Target: Activator of Hsp90 ATPase 1 family protein, from Mycobacteriales

Target sequence: MFEIERDRTAVELDMFMAASPETVWRALTEPDLMERWCARPVGLRAQVGSTFILEIPSDPPGEVSCEVVTADPARRFTHSYTDLRAARPMRWMVDFTLVPEGTGTRVLLVFSGFDIDDRQQAFARNAVERGWSRTLFPRLGAVVADLAG

Starting binder: MRVGLTSRGDDVTSYIYMDPDERPETVTVNAFATRDGRRRLIRRETLPVVEDGGERLATLRVVMRPPDTHVSVIVRFSDGRVDWFRIRRKRQ

Predicted structure:
């Protein structure tokens, strides 16, 4: 028997990239590459249990604590996402799955853990969806294309 | 978006219902099956939206063979909106 699950506490997006999963992995996990599409990471290592800090360019600037939960090279990279400046920080999760597609890669993002009964977190979820679909995924794609090219 | 399903054995049919004020002619879906924590793309398709009994819907057919645990479906509407759902095997 099967059922439908609707998880309103999450954003799920995908994008095709004309590059190998290994190339996408580099863009997701190398600090100098991540800085080009997302934010400056401090301490980023693609190793389970490692922590890093994202410095979010906003006004005021944001600081996000991240812990690597899954690091399966060229297949899956998962890390937590905790806004250190929030009055009541929530541990969100960022999950990249790399799926081979022809000679390229389809990248699946699941960004989850939003408490949508909290107005500020519902706003954050919508902002994450819009920011990733309009800006961050295209920027990641551009970094990946440059590496492949 | 509202989603229903029927199934026969491992064949699962999802019914993706449009909101009443939306008139897309098609939706685009990407479906990923999960097996042992790994995902694979099992469908990438543009589906027609058809009218049936006062409802407007797209129909997605997938096969979920053991040990597949779930299928993630990402739905893209013509206005750029994205939504998603998951098909999951119920626990015994």
């Amino acid at each position: 028997m099967f059922e439908i699950e609707r998880d309103r506490t999450a954003v799920e997006l995908d994008m095709f990239m004309a590059a190998s999963p290994e190339t996408v992995w580099r863009a997701l996990t190398e600090p100098d590459l991540m800085e080009r599409w997302c934010a400056r990471p401090v301490g980023l290592r693609a190793q389970v249990g490692s922590t890093f800090i994202l410095e979010i360019p906003s006004d005021p600037p944001g600081e996000v604590s991240c812990e690597v939960v899954t690091a399966d090279p060229a297949r899956r990279f998962t890390h937590s996402y905790t806004d250190l400046r929030a009055a009541r920080p929530m541990r969100w999760m960022v999950d990249f799955t790399l799926v081979p597609e022809g000679t390229g890669t389809r990248v699946l993002l699941v960004f989850s853990g939003f408490d949508i009964d909290d107005r500020q977190q519902a706003f954050a979820r919508n902002a994450v969806e819009r920011g990733w679909s309009r800006t961050l995924f295209p920027r990641l794609g551009a970094v990946v294309a440059d590496l492949a090219g | 978006m509202r989603v229903g399903l029927t199934s026969r054995g491992d064949d699962v049919t999802s019914y993706i219902y449009m909101d009443p004020d939306e008139r897309p002619e098609t939706v685009t879906v990407n479906a990923f099956a999960t097996r042992d924590g790994r995902r694979r793309l099992i469908r990438r398709e543009t589906l027609p939206v058809v009218e049936d009994g006062g409802e407007r819907l797209a129909t997605l057919r997938v096969v979920m063979r053991p040990p597949d645990t779930h299928v993630s479906v990402i739905v893209r509407f013509s206005d750029g909106r994205v939504d998603w759902f998951r098909i999951r095997r119920k626990r015994q």

All structures and binding outcomes here are computed, not measured.

## Mutant 1

Binder Arg39, in strand 4, packs against target Thr97 and Leu108. Is binding gained or reduced with R39G?

Prediction: Reduced, and the model finds no reliable pose. Glycine removes the packing side chain and may also loosen the strand. The starting binder remains the template.

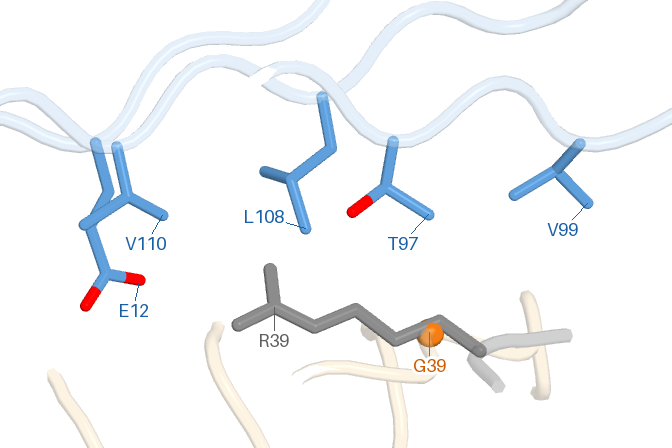
R39G near target Thr97 and Leu108, with the old side chain gray, the new one orange and target residues blue. Only one of the repeated predictions is pictured each time, with dashes for its possible hydrogen bonds; a bond that most other predictions lack is treated as absent in the text.

## Mutant 2

Binder Trp84, in strand 8, lies against target Asp7, Ala10 and Glu12, and its backbone hydrogen-bonds to Arg6. How would affinity compare with W84H?

Prediction: Higher. Histidine keeps the Arg6 bond and adds hydrogen bonds to the backbone of Asp7 and Ala10, although binder Arg86 loses its salt bridge to target Glu5. The smaller, polar ring probably suits this acidic patch better. W84H joins the template.

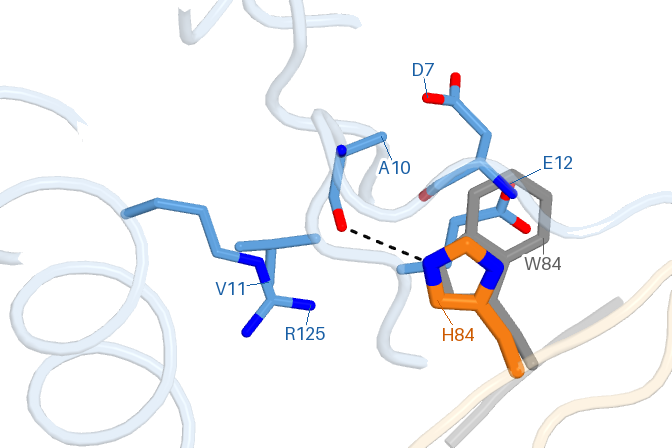
W84H near target Asp7, Ala10 and Glu12.

## Mutant 3

Binder Arg76, in strand 7, forms a salt bridge with target Asp14 and hydrogen-bonds to its backbone. Does R76E reduce affinity?

Prediction: Yes, affinity seems to fall. Those bonds disappear, and glutamate sits near the equally negative Asp14, probably turning attraction into repulsion. Arg76 stays.

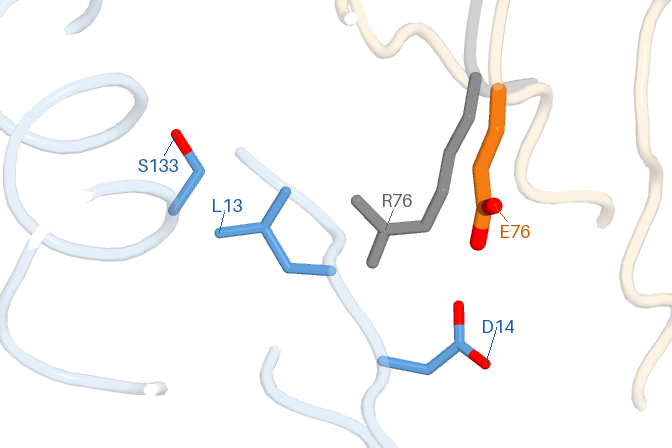
R76E near target Leu13 and Asp14.

## Mutant 4

Binder Arg88, in strand 8, pairs backbones with target Glu3, packs against it and makes a salt bridge to Glu5. Is binding gained or reduced with R88K?

Prediction: Neither. Lysine shifts its packing to Glu5 but keeps the backbone pairing and salt bridge, so either positive residue appears to serve. Arg88 stays.

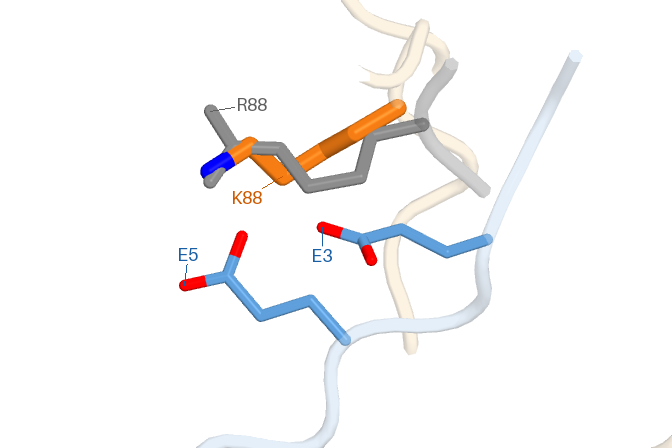
R88K beside target Glu3 and Glu5.

## Mutant 5

Binder Val12, in strand 2, touches target Phe2. Imagine the template with only V12M changed: how would affinity compare?

Prediction: Roughly unchanged. Methionine also touches Phe2, and its extra hydrophobic length apparently adds little. Val12 stays.

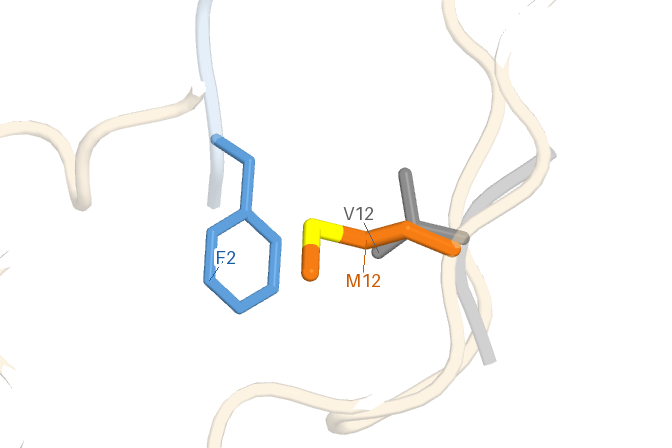
V12M beside target Phe2.

## Mutant 6

Binder Ser14, in strand 2, only grazes target Ile4. Does S14A reduce affinity?

Prediction: No, it seems steady. Alanine makes no lasting target contact, suggesting that the serine hydroxyl contributes little. The template is unchanged.

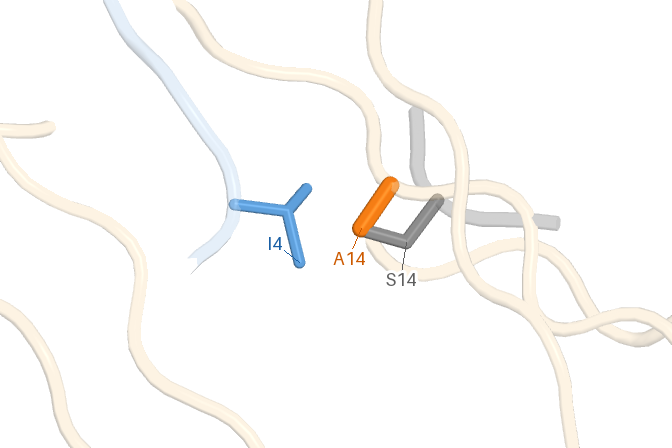
S14A near target Ile4.

## Mutant 7

Binder Glu51, in strand 5, has no consistent contact with the target. Is binding gained or reduced with E51S?

Prediction: Neither. Serine also stays clear of the target, which probably explains why losing the charge matters little. Glu51 stays.

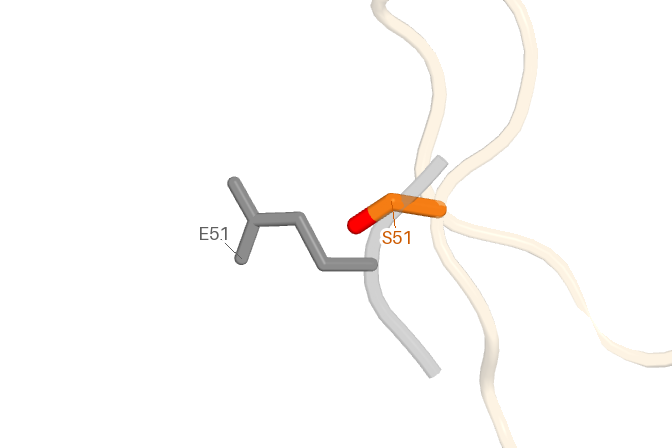
E51S, with no target residue close enough to draw.

## Mutant 8

Binder Lys90, in a loop, pairs backbones with target Met1 and packs against Met1, Phe2 and Glu3. How would affinity compare with K90M?

Prediction: Comparable. Methionine preserves these contacts, so backbone and side-chain length probably matter more than charge. Binder Leu41 also meets target Arg106, but the substitution is not kept.

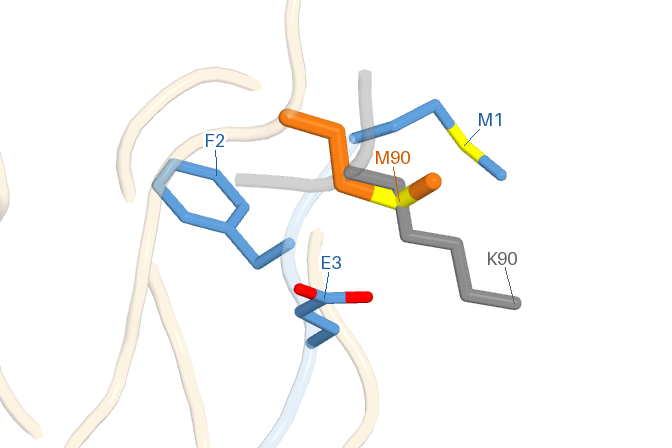
K90M beside target Met1, Phe2 and Glu3.

## Mutant 9

Binder Gly4, in strand 1, grazes target Ile4, and binder Asn30, in strand 3, hydrogen-bonds to target Asp14. Binder Arg86, in strand 8, pairs backbones with target Glu5 and forms a salt bridge with Glu12. Do G4I, N30E and R86F together reduce affinity?

Prediction: Yes, sharply, with no dependable pose. Glutamate might repel Asp14, or isoleucine might crowd the interface, but no substitution can be singled out. None is kept.

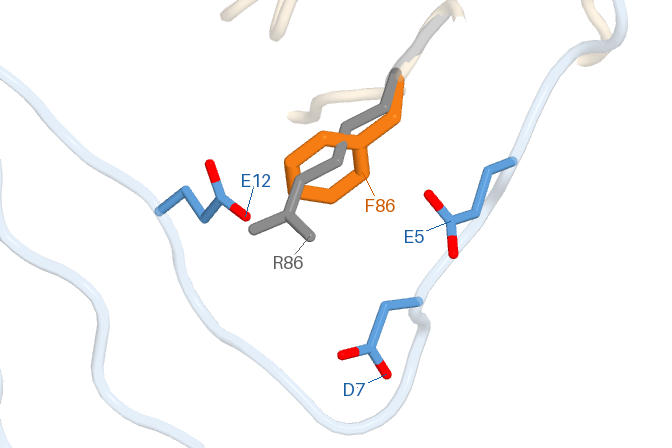
R86F, laid onto the template's pose, near target Glu5, Asp7 and Glu12.

## Mutant 10

Binder Arg86 still contacts target Glu5 and Glu12. Is binding gained or reduced with R86K alone?

Prediction: Gained. Lysine keeps the backbone pairing and packs against Glu5, but loses the Glu12 salt bridge. Binder Leu41 and His84 gain packing against target Arg106 and Ala10, respectively. The slimmer side chain may let the surfaces settle together, though the contacts leave the cause uncertain. R86K joins the template.

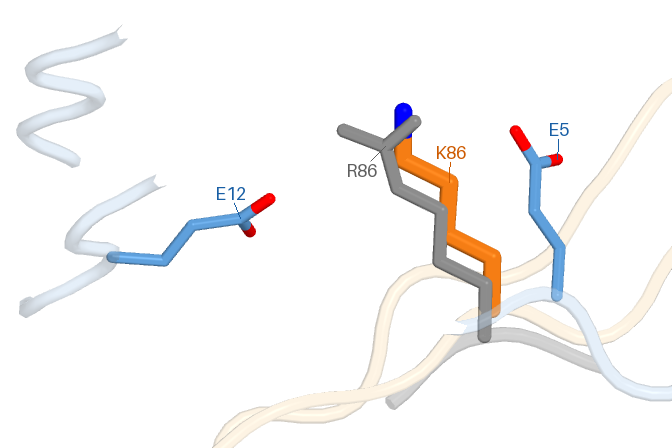
R86K near target Glu5 and Glu12.

## Mutant 11

Binder Arg2, in strand 1, and Gly9, in a loop, brush target Arg6 and Phe2, respectively, while binder Lys86 lies along target Glu5. How would affinity compare with R2W, G9A and K86F?

Prediction: Lower. Tryptophan makes no stable contact, and alanine still only brushes Phe2. Phenylalanine covers Glu5, Asp7 and Glu12, while binder His84 loses its Asp7 packing and Ala10 hydrogen bond. A nonpolar ring may suit these acids poorly, but its effect is not isolated. The template stands.

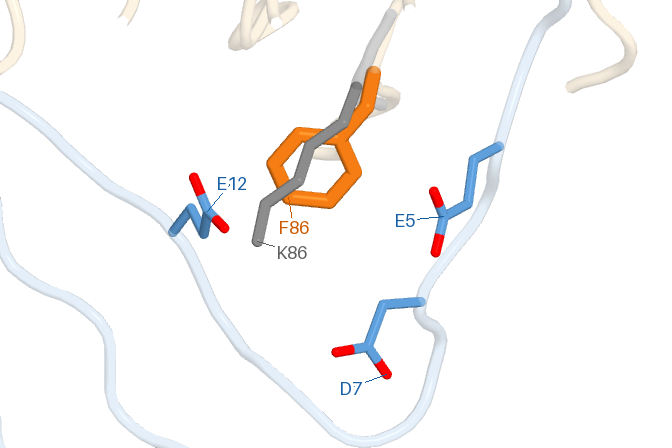
K86F near target Glu5, Asp7 and Glu12.

## Mutant 12

Binder Leu41, in strand 4, rests against target Arg106. Does L41Y reduce affinity?

Prediction: Yes, by a large margin. Tyrosine reaches Val99 and Glu101 as well as Arg106, yet binder Arg39 now approaches the like-charged target Arg76. The bulky ring may shift this edge unfavorably despite its broader contact. Leu41 stays.

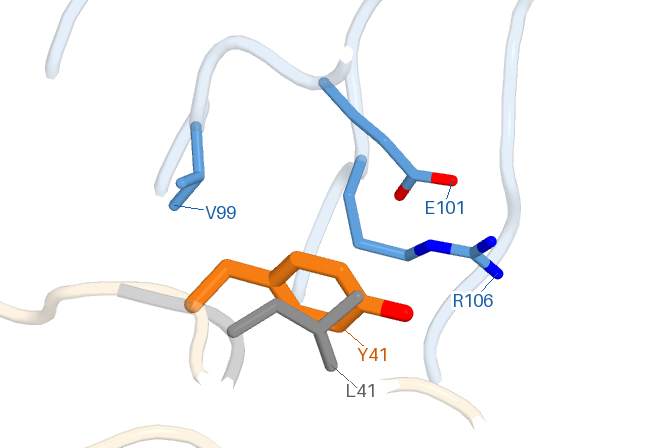
L41Y near target Val99, Glu101 and Arg106.

## Mutant 13

Binder Leu41, Lys86 and Arg89 (strand 8) touch target Arg106, Glu5 and Phe2, respectively. Is binding gained or reduced with L41H, K86Y and R89L?

Prediction: Neither. Histidine hydrogen-bonds to Glu101, tyrosine hydrogen-bonds to Glu12, and leucine still touches Phe2. Binder His84 again loses its Asp7 packing and Ala10 bond, so gains and losses may cancel. None is kept.

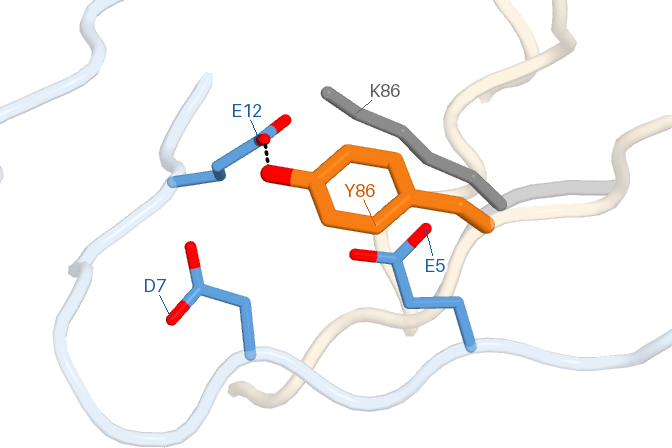
K86Y near target Glu5, Asp7 and Glu12.

## Mutant 14

Binder Ser14 remains at the fringe of target Ile4. How would affinity compare with S14P?

Prediction: About the same. Proline makes no steady target contact. It often disrupts strands, but this peripheral position seems to tolerate it. Ser14 stays.

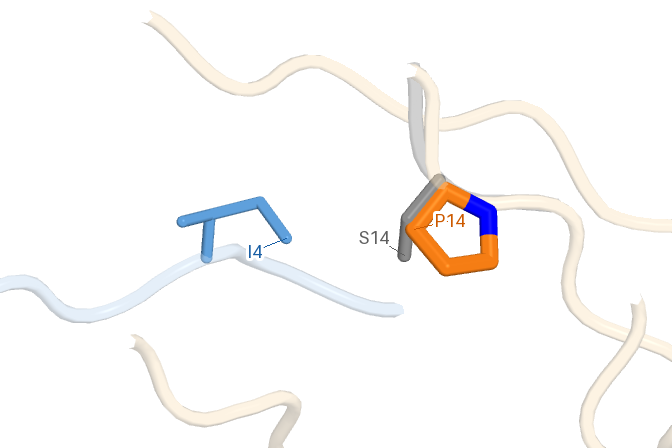
S14P near target Ile4.

## Mutant 15

Binder Asp10, in a loop, skims target Phe2. Binder Phe32, in strand 3, packs against target Asp14 and Arg106, and binder Arg76 bonds to Asp14. Do D10W, F32V and R76K reduce affinity?

Prediction: Yes. Tryptophan packs against Phe2 and lysine preserves the Asp14 bonds, but valine touches only target Leu108. Losing the phenylalanine's reach is a plausible cause, though it is not tested alone. The template stands.

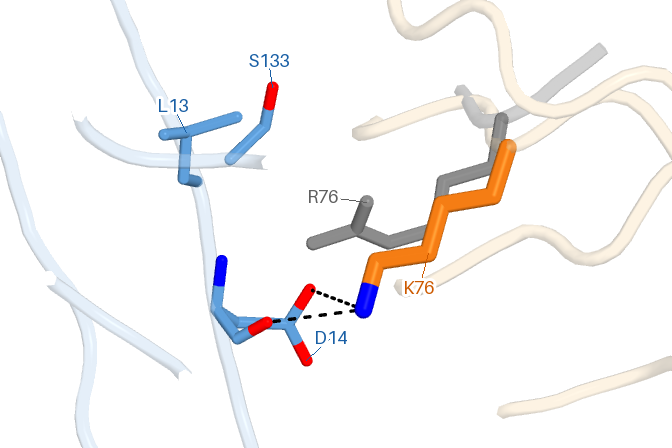
R76K near target Leu13 and Asp14.

## Mutant 16

Binder Ser14, Arg76 and Lys86 lie by target Ile4, Asp14 and Glu5, respectively. Is binding gained or reduced with S14L, R76Y and K86E?

Prediction: Gained. Leucine still only grazes Ile4. Tyrosine packs against Asp14 and hydrogen-bonds to its side chain and backbone, while binder Val82 reaches target Glu129. Glutamate keeps the backbone pairing with Glu5 despite their like charges. Tyrosine's fit may outweigh that repulsion, but the gain belongs to the group, and all three are kept.

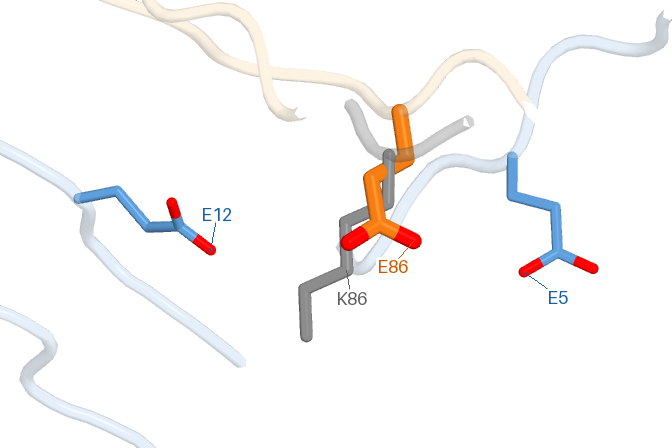
K86E near target Glu5 and Glu12.

## What the predictions favor

The best design carries S14L, R76Y, W84H and R86E relative to the start. Its predicted binding is far better, and its modelled interface is confident.

Final binder: MRVGLTSRGDDVTLYIYMDPDERPETVTVNAFATRDGRRRLIRRETLPVVEDGGERLATLRVVMRPPDTHVSVIVYFSDGRVDHFEIRRKRQ

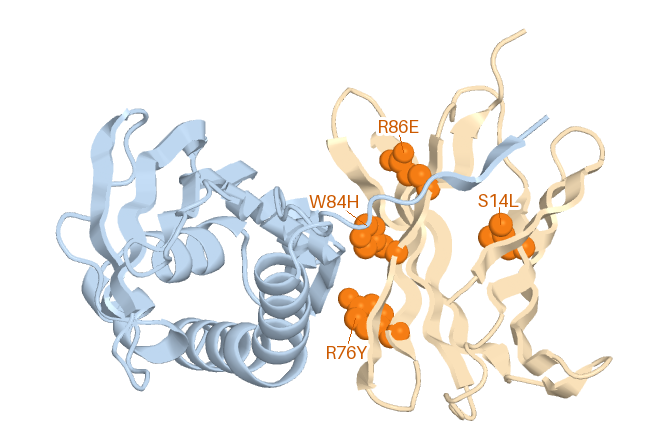
The final complex, with the target pale blue, the binder pale orange and substituted side chains as orange spheres.

The predictions favor a binder strand running along the target's first strand, with backbone bonds from binder positions 84, 86, 88 and 90. Histidine suits 84, and arginine or lysine suits 88. Position 86 does not appear to require a positive charge. Hydrophobic binder residues, including Val3, Leu5, Val12, Phe85 and Ile87, cover target Phe2 and Ile4.

Around target Asp14, the favored arrangement has hydrogen-bond donors at binder positions 30 and 76, with packing from Phe32 and Ile74. Binder Arg39 and Leu41 rest against target Leu108 and Arg106, while positions 14 and 51 appear tolerant.

The predictions argue against glycine at binder position 39, tyrosine at 41 and glutamate at 76. Glutamate at 30, valine at 32 and phenylalanine at 86 are also suspect, though each appears only alongside other substitutions.